# Substitutions in a nanobody against a Vibrio YqcC-like protein

The target was a small YqcC-like domain-containing protein from Vibrio. Its binding site combined helices and loops, with aromatic and aliphatic side chains lying among a few charged ones.

Target sequence: MTAATKLPLLLQQLEQQMRQCSLWSDVSPSDEALASVEPFAIDSLQPEEWLQWIFIVKINAMMDAQMSLPKGFAIHPYFGEVWKNEADKAELLVTIQSIDEVCA

The binder was a nanobody, a single antibody domain with three binding loops, CDR1 to CDR3. Residues are numbered sequentially along each chain, not by an antibody scheme.

Starting nanobody: EVQLVESGGGVVQPGGSLRLSCAASGFTFREFQMAWYRQAAGIERELIASIGASGKTAYVDSVKGRFTISRDNSENTMYLQMNSLRAEDTGLYYCARFNVLGISPDYWGQGTLVTVSS

Predicted complex (target, then binder):
Amino acid sequence: MTAATKLPLLLQQLEQQMRQCSLWSDVSPSDEALASVEPFAIDSLQPEEWLQWIFIVKINAMMDAQMSLPKGFAIHPYFGEVWKNEADKAELLVTIQSIDEVCA
Amino acid sequence: EVQLVESGGGVVQPGGSLRLSCAASGFTFREFQMAWYRQAAGIERELIASIGASGKTAYVDSVKGRFTISRDNSENTMYLQMNSLRAEDTGLYYCARFNVLGISPDYWGQGTLVTVSS
């Protein structure tokens, strides 16, 4: 399967796993928090907020617009560190690693 | 193809000013976070200022109050106004585009040299 076919499935899986961990929210962060210029918006967003409201939103928008998918990014190093002692997030981290591999 | 072209570097006395420009092409400039990095001899590149699509800015402490990053989306150009220059500001200044996720640069210019010499 290509990156174009794998990534939508991985994002659906990621959302499902975030919901299972109670990390999915129906309430968006403020526009100010979303406009952070710090990596992963670490000054204004929790890790799950960045993942839902920055990462998933932007990747879905690019796919909906039929744009080339981004390459060469790595998000697993950040999430692996912040969730390293949280066993209930192990499946999330596997999915995140798969996303990095597909987008390498 | 994405291109970033810096200009405006030169030789200046301490206390002087320079304005750097970064002309961007090959992408929708207004949608991307942009940044200035500098590299002094023997040191790795360091982020010194960034500007988001919203216009929000951030600076490292060593340049706060002296440098101003700005952008003109109608001209696809980013600027760095550098005032009160010091010898330690000497280095190669790079324009960078952050990836769409805002987590790391994905494109760089070739750099413009700034020399602050007493």
């Amino acid at each position: 399967m290509t990156a174009a076919t794998k990534l939508p499935l991985l994002l659906q899986q990621l959302e499902q796993q975030m919901r299972q961990c109670s990390l999915w929210s129906d309430v968006s962060p403020s526009d100010e928090a979303l406009a952070s210029v710090e990596p992963f918006a670490i000054d204004s967003l929790q890790p799950e907020e960045w993942l839902q409201w920055i990462f998933i939103v932007k990747i879905n928008a690019m796919m909906d617009a039929q744009m080339s998918l981004p390459k060469g990014f790595a998000i697993h190093p950040y999430f692996g560190e912040v969730w390293k002692n949280e066993a209930d997030k192990a499946e999330l981290l596997v999915t995140i690693q798969s996303i990095d591999e597909v987008c390498a | 193809e994405v291109q970033l072209v810096e200009s405006g570097g030169g030789v200046v006395q301490p206390g002087g000013s320079l304005r750097l420009s970064c002309a961007a092409s090959g992408f929708t400039f207004r949608e991307f976070q942009m940044a200035w990095y500098r590299q002094a001899a023997g040191i790795e590149r360091e982020l010194i200022a960034s500007i988001g699509a919203s216009g929000k800015t951030a600076y490292v402490d060593s340049v706060k109050g002296r440098f101003t990053i700005s952008r003109d989306n109608s001209e696809n150009t980013m600027y760095l106004q550098m005032n009160s220059l010091r010898a330690e500001d000497t280095g190669l200044y790079y324009c960078a585009r952050f990836n769409v996720l805002g987590i790391s640069p994905d494109y760089w210019g070739q750099g413009t040299l700034v020399t602050v010499s007493s």

Every structure and every effect on binding described here came from computational prediction, and none was measured.

At the start, the nanobody's Gln33 in CDR1 and Lys56 in CDR2 rested on target Val37, with Gln33 also hydrogen bonding to its backbone. In CDR3, Val100 met target Met62 and Pro70, and its backbone hydrogen bonded to Lys58. Leu101 lay against target Phe55, Ile59 and Phe73, and Ile103 against Phe40 and Trp50. Each design was built from and compared with the best so far, called the reference.

## Design 1: Phe98Tyr and Ile103Thr

The CDR3 substitutions Phe98Tyr and Ile103Thr were together favored by the calculation. Position 98 had no steady contact with the target before or after. Threonine at 103, branched like isoleucine but smaller and more polar, stayed against target Phe40 and Trp50. These unchanged contacts did not explain the gain or show which substitution produced it. Both were carried forward.

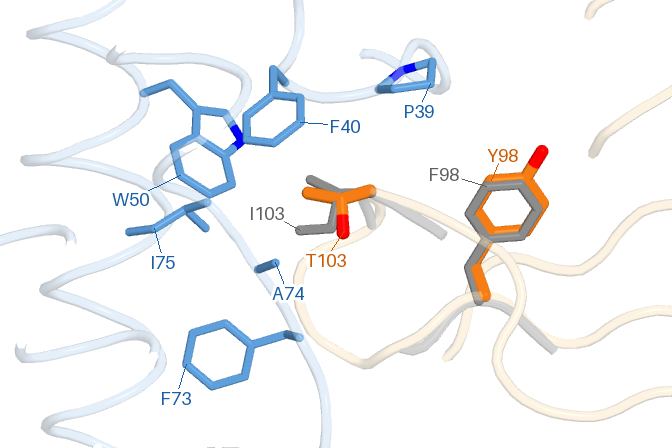
Ile103Thr and Phe98Tyr, with old side chains in gray, new ones in orange, and target residues including Phe40, Trp50 and Phe73 in blue. In every panel, a dashed line is a polar contact in that particular model; the discussion ignores those that don't recur across predictions.

## Design 2: Gly52Met, Leu101Met and Gly102Tyr

Combining Gly52Met in CDR2 with Leu101Met and Gly102Tyr in CDR3 was expected to hurt badly. In the reference, Leu101 sat against target Phe55, Lys58 and Phe73, while Gly52 grazed target Val37 and Gly102 skimmed Glu38, Pro39 and Phe40. The variant could not be placed reliably on the target. Glycine fits tight spaces and unusual backbone bends, so large replacements may have crowded the interface or reshaped the loops.

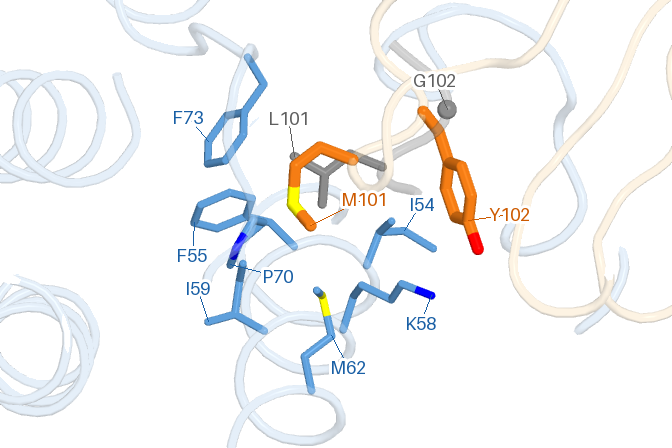
Leu101Met and Gly102Tyr, shown with target residues including Phe55, Lys58 and Phe73.

## Design 3: Val100Lys

The calculation strongly disfavored Val100Lys. This CDR3 valine had rested on target Pro70, and with lysine no dependable binding arrangement emerged. A long, charged side chain was probably a poor substitute for a compact one at a nonpolar contact.

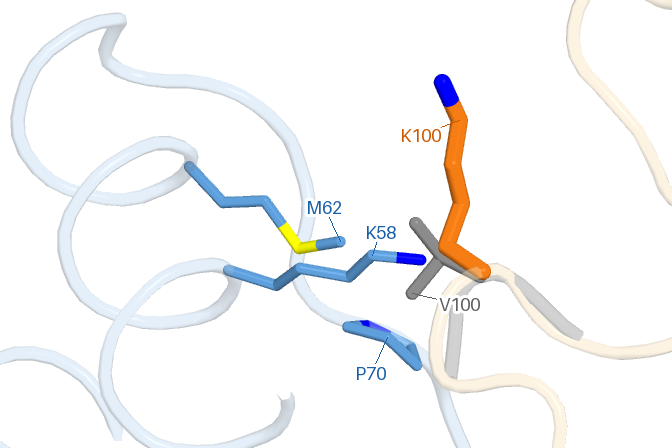
Val100Lys with target Lys58, Met62 and Pro70.

## Design 4: Ser54Tyr, Val100Met and Gly102Met

Ser54Tyr in CDR2, with Val100Met and Gly102Met in CDR3, was heavily disfavored. Ser54 had only brushed target Ala35, Val100 had met Pro70, and Gly102 had lain lightly along the target's Glu38 to Phe40 loop. All three side chains grew, and the modelled complex became uncertain. Excess bulk was a plausible cause, though it could not be traced to one position.

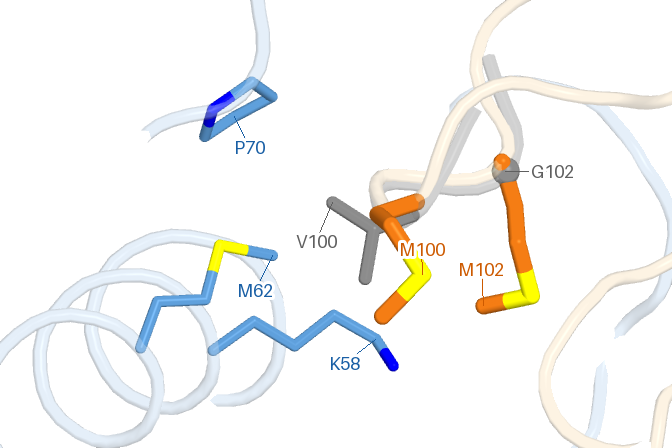
Val100Met and Gly102Met with target Lys58, Met62 and Pro70.

## Design 5: Gln33Trp

On its own, Gln33Trp in CDR1 was expected to hurt. Tryptophan spread across target Ser36, Val37 and Glu38 but gave up glutamine's hydrogen bond to the Val37 backbone. The nanobody's Ser50 bonded to that backbone instead, its Leu47 and Tyr98 reached target Pro39, and its Val100 lost contact with target Pro70. The added contacts apparently did not repay the loss of a well-placed amide and the disturbance at CDR3.

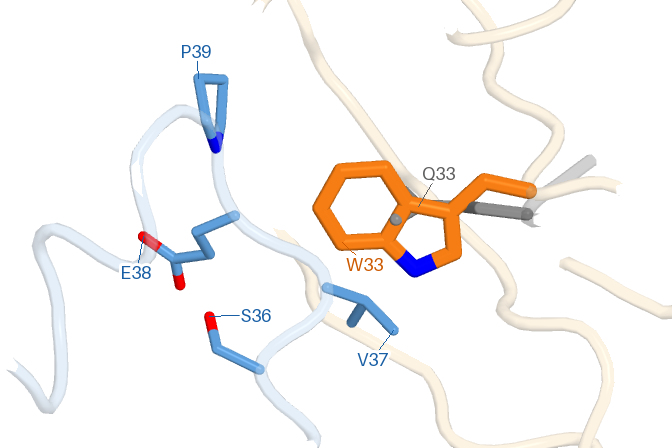
Gln33Trp with target Ser36, Val37, Glu38 and Pro39.

## Design 6: Gln33Phe and Thr103Phe

The pair Gln33Phe and Thr103Phe was disfavored by a wide margin. No trustworthy complex was predicted. Phenylalanine's side chain cannot form the hydrogen bond that Gln33 had made to target Val37, and at 103 it would need much more room than threonine beside target Phe40 and Trp50. Either change could have been responsible.

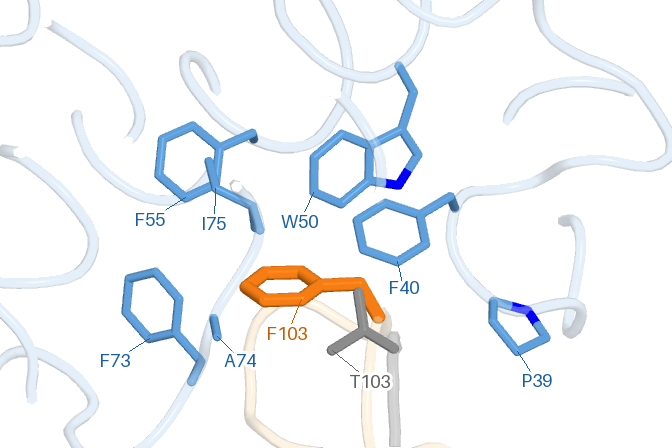
Thr103Phe with target residues including Phe40, Trp50 and Phe73.

## Design 7: Lys56Asn and Gly102Phe

Lys56Asn in CDR2 and Gly102Phe in CDR3 were together expected to hurt considerably. Lys56 had leaned on target Val37, which the shorter asparagine might not reach. Phenylalanine added a ring where Gly102 had just skirted target Glu38, Pro39 and Phe40. The nanobody's position was left unresolved, as in the earlier designs that enlarged this glycine.

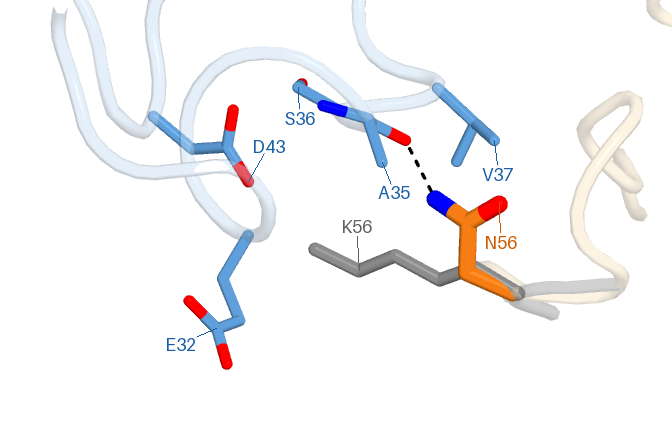
Lys56Asn with target residues including Ala35, Val37 and Asp43.

## Design 8: Leu101Val

Leu101Val in CDR3 was expected to help. Leucine had touched target Phe55, Lys58 and Phe73, whereas valine kept both phenylalanines and exchanged Lys58 for Trp50. The shorter, branched side chain seemed to settle better among these aromatic rings. Because it was the only change, the gain could be assigned to it, and this design became the reference.

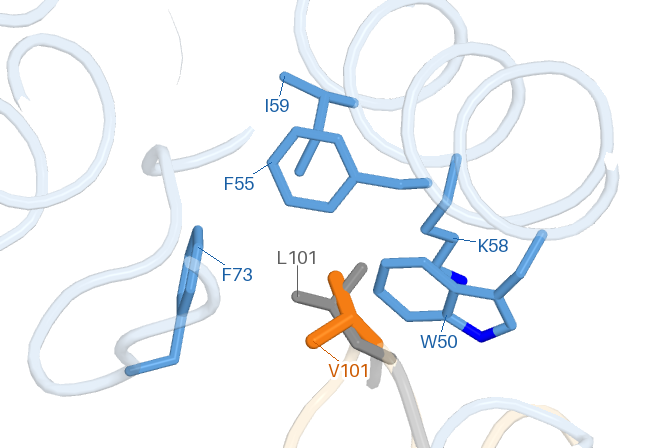
Leu101Val with target Trp50, Phe55, Lys58, Ile59 and Phe73.

## Design 9: Glu31Tyr

The single CDR1 substitution Glu31Tyr was strongly disfavored by the calculation. The nanobody's Glu31 had made no lasting contact with the target, yet replacing it left no reliable model of the complex. The contacts offered no explanation.

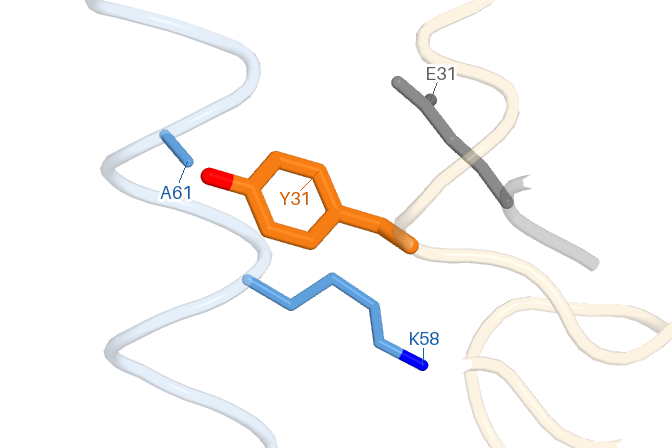
Glu31Tyr with target Lys58 and Ala61.

## Design 10: Ile51His, Ala53Ile and Ser54Arg

The calculation favored the CDR2 trio Ile51His, Ala53Ile and Ser54Arg. Position 51 still only grazed target Val37, and position 53 still had no steady partner. Where serine had brushed target Ala35, however, Arg54 lay against both Leu34 and Ala35. Nearby, the nanobody's Ser50 settled onto target Val37, and its Lys56 formed a salt bridge with target Asp43.

Arginine's long carbon stem can cover nonpolar surface while its charged tip stays in water. That may have contributed, as may the salt bridge, but no substitution was tested alone. All three entered the reference.

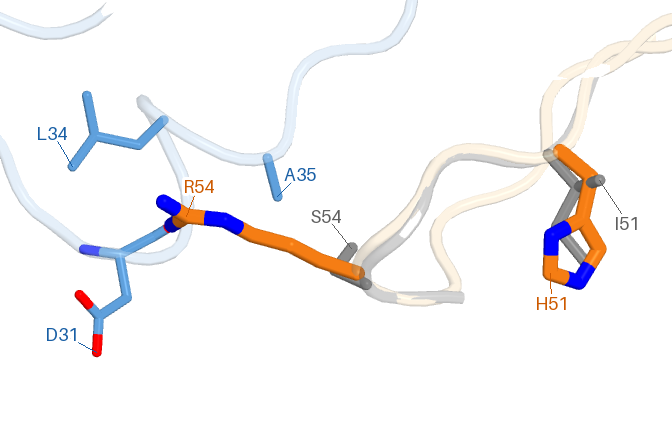
Ser54Arg and Ile51His with target Asp31, Leu34 and Ala35.

## Design 11: Glu31Leu, Ser50Met and Gly52Lys

Glu31Leu in CDR1, joined by Ser50Met and Gly52Lys in CDR2, was expected to hurt severely. In the reference, Glu31 made glancing contact with target Lys58, while Ser50 rested on target Val37 and Gly52 just reached it. The variant found no convincing placement. Longer side chains may have crowded Val37, and losing a negative charge near Lys58 may also have mattered.

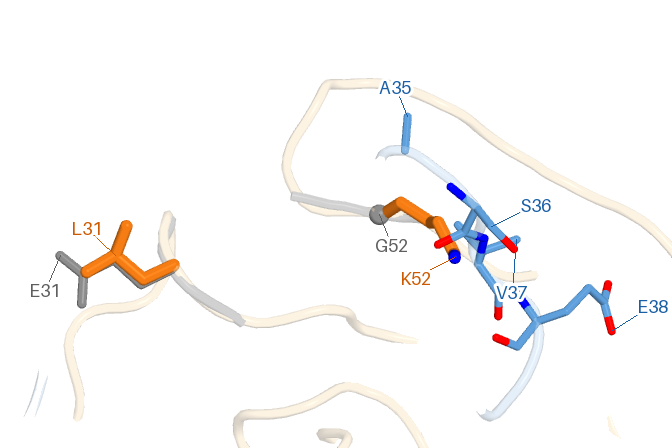
Gly52Lys and Glu31Leu, laid onto the earlier design's pose, with target Ala35, Ser36, Val37 and Glu38.

## Design 12: Arg54Tyr, Val100Asn and Thr103Ser

Together, Arg54Tyr, Val100Asn and Thr103Ser were sharply disfavored. Each altered an existing contact: Arg54 with target Leu34 and Ala35, Val100 by now with Met62 and Phe73, and Thr103 with Phe40 and Trp50. The new complex was too uncertain to interpret. Asparagine made position 100 polar and serine removed a methyl group from 103, so CDR3 may have lost useful nonpolar surface.

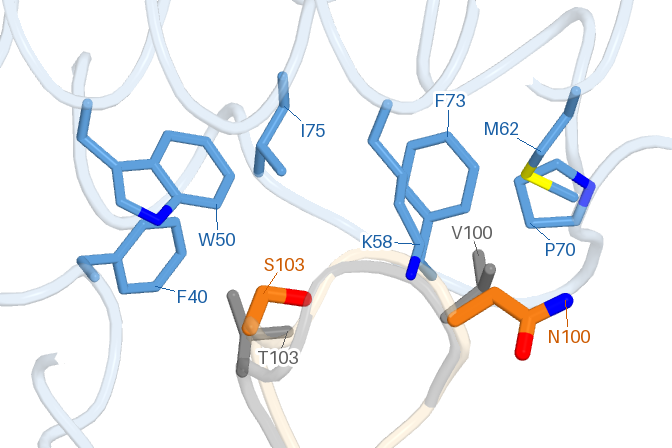
Thr103Ser and Val100Asn with target residues including Phe40, Trp50, Met62 and Phe73.

## Design 13: Gly52Ser, Asn99Glu and Thr103Asn

The calculation heavily disfavored Gly52Ser combined with the CDR3 substitutions Asn99Glu and Thr103Asn. Gly52 had lightly touched target Val37, and Asn99 had done the same at Gly72 and Phe73. Thr103 had sat against target Phe40 and Trp50. No clear binding mode remained, possibly because a new charge and a more polar side chain suited these aromatic surroundings poorly.

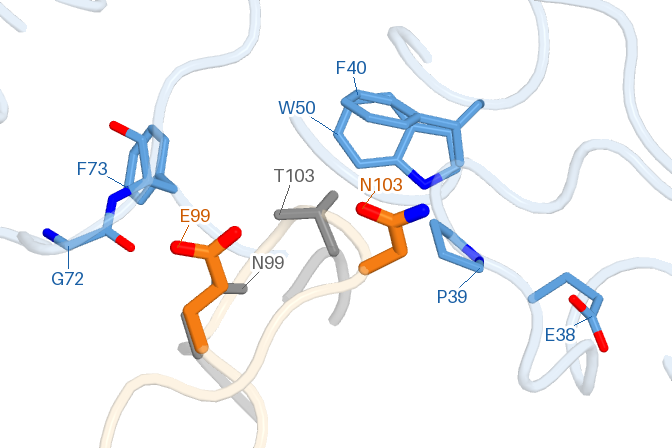
Thr103Asn and Asn99Glu, laid onto the earlier design's pose, with target residues including Phe40, Trp50, Gly72 and Phe73.

## Design 14: Val101Trp and Thr103Phe

Val101Trp with Thr103Phe was expected to hurt greatly. Both positions kept their partners, with Trp101 adding target Lys58, Ile59 and Pro70, and Phe103 adding Pro39, Phe73 and Ile75. The nanobody's Val100 also regained target Pro70 and its own backbone hydrogen bond to Lys58. In CDR2, though, Arg54 lost target Leu34. The large rings may have changed how the whole nanobody sat, and touching more of the target did not mean a better predicted fit.

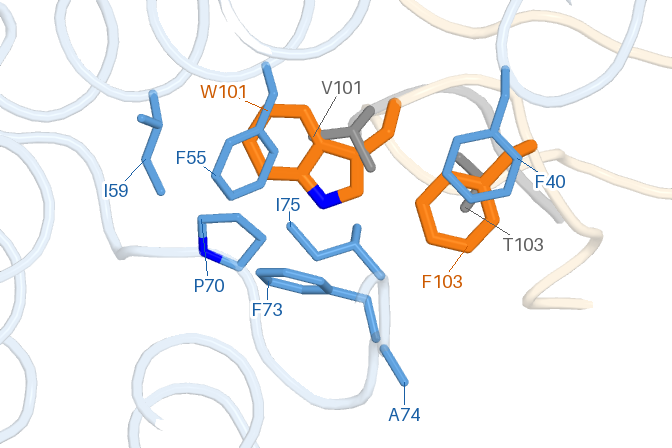
Val101Trp and Thr103Phe with target residues including Phe40, Phe55, Ile59 and Phe73.

## Design 15: Gly52Trp, Val100Asp and Thr103Tyr

The combination of Gly52Trp, Val100Asp and Thr103Tyr was strongly disfavored. Its position on the target could not be established. Aspartate brought a charge to where Val100 had met target Met62 and Phe73. Large rings also replaced Gly52, beside target Val37, and Thr103, beside Phe40 and Trp50. Either burying a charge or crowding could account for the result.

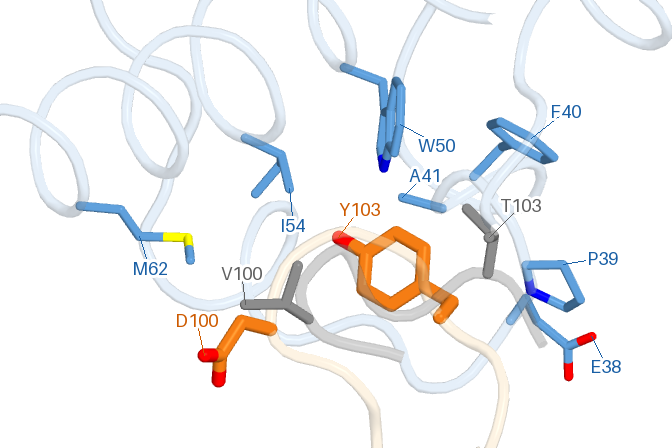
Thr103Tyr and Val100Asp with target residues including Phe40, Trp50 and Met62.

## Design 16: Val100Leu, Val101Ile and Thr103Leu

Within CDR3, Val100Leu, Val101Ile and Thr103Leu were jointly expected to hurt substantially. Leu100 kept target Met62 and gained a backbone hydrogen bond to Lys58, but lost Phe73. Ile101 held target Phe55 and Phe73 while trading Trp50 for Ile59, and Leu103 added Pro39 to Phe40 and Trp50. As in design 14, the nanobody's Arg54 came away from target Leu34, suggesting that even modest extra bulk in CDR3 could unsettle CDR2.

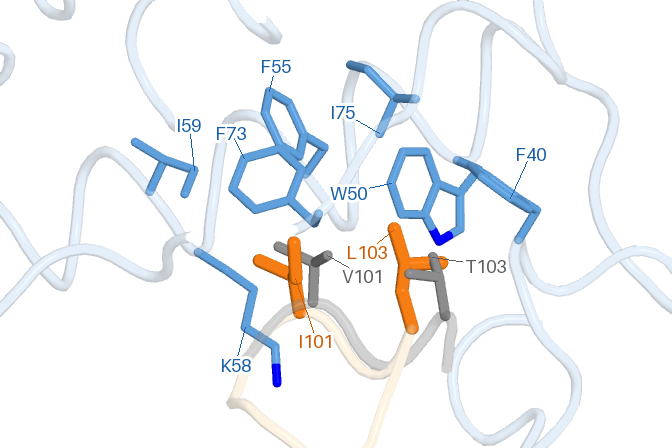
Val101Ile and Thr103Leu with target residues including Phe40, Trp50, Phe55 and Ile59.

## Design 17: Gln33Ile and Val100Trp

Pairing Gln33Ile with Val100Trp was disfavored by a large margin. Isoleucine removed the amide that had bonded to the backbone of target Val37, while tryptophan was probably too large for valine's place against target Met62 and Phe73. With no credible complex predicted and both changes made at once, their effects could not be separated.

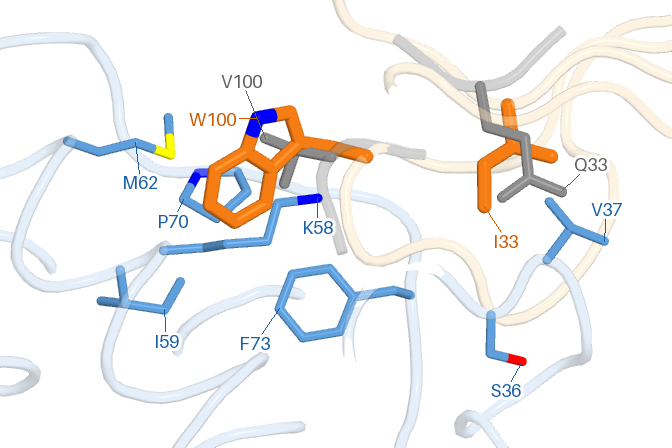
Val100Trp and Gln33Ile with target residues including Val37, Met62 and Phe73.

## The resulting nanobody

Design 10 was the best overall, carrying Ile51His, Ala53Ile, Ser54Arg, Phe98Tyr, Leu101Val and Ile103Thr. The calculation strongly favored it over the starting nanobody, and its interface was predicted with confidence.

Final sequence: EVQLVESGGGVVQPGGSLRLSCAASGFTFREFQMAWYRQAAGIERELIASHGIRGKTAYVDSVKGRFTISRDNSENTMYLQMNSLRAEDTGLYYCARYNVVGTSPDYWGQGTLVTVSS

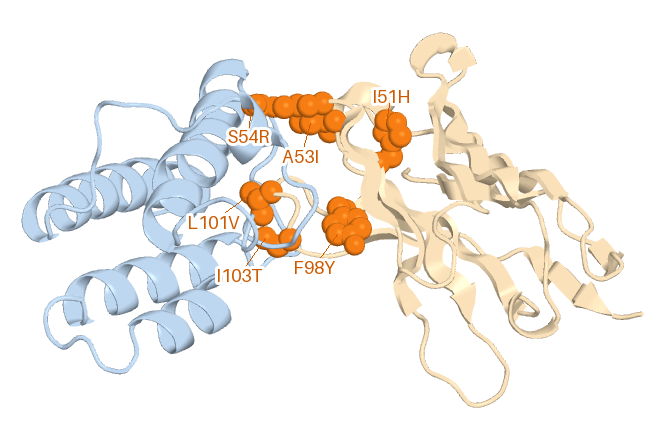
The whole final complex, with the target in pale blue, the nanobody in pale orange, and side chains that differ from the start as orange spheres.

## What this target wants from a binder

The predictions favored compact, branched CDR3 side chains against the target's aromatic patch: Val100 on Met62 and Phe73, Val101 on Trp50, Phe55 and Phe73, and Thr103 on Phe40 and Trp50. Single substitutions supported valine over lysine at 100 and over leucine at 101, while the evidence for threonine came only from combinations.

Around target Val37, they favored a hydrogen-bonding glutamine at nanobody position 33 and small residues at 50 and 52. Long, positively charged side chains completed the preferred interface, with Arg54 on target Leu34 and Ala35, and Lys56 lying across Ala35 and Val37 and pairing with Asp43.

The predictions argued against adding bulk or charge at nanobody position 100, putting large rings at 33, 101 or 103, and replacing Glu31, despite its slight contact. Every design that replaced Gly52 or Gly102 was also strongly disfavored, although each carried other changes. Overall, the calculation preferred a compact CDR3 that left the CDR1 and CDR2 contacts intact, even when larger side chains touched more of the target.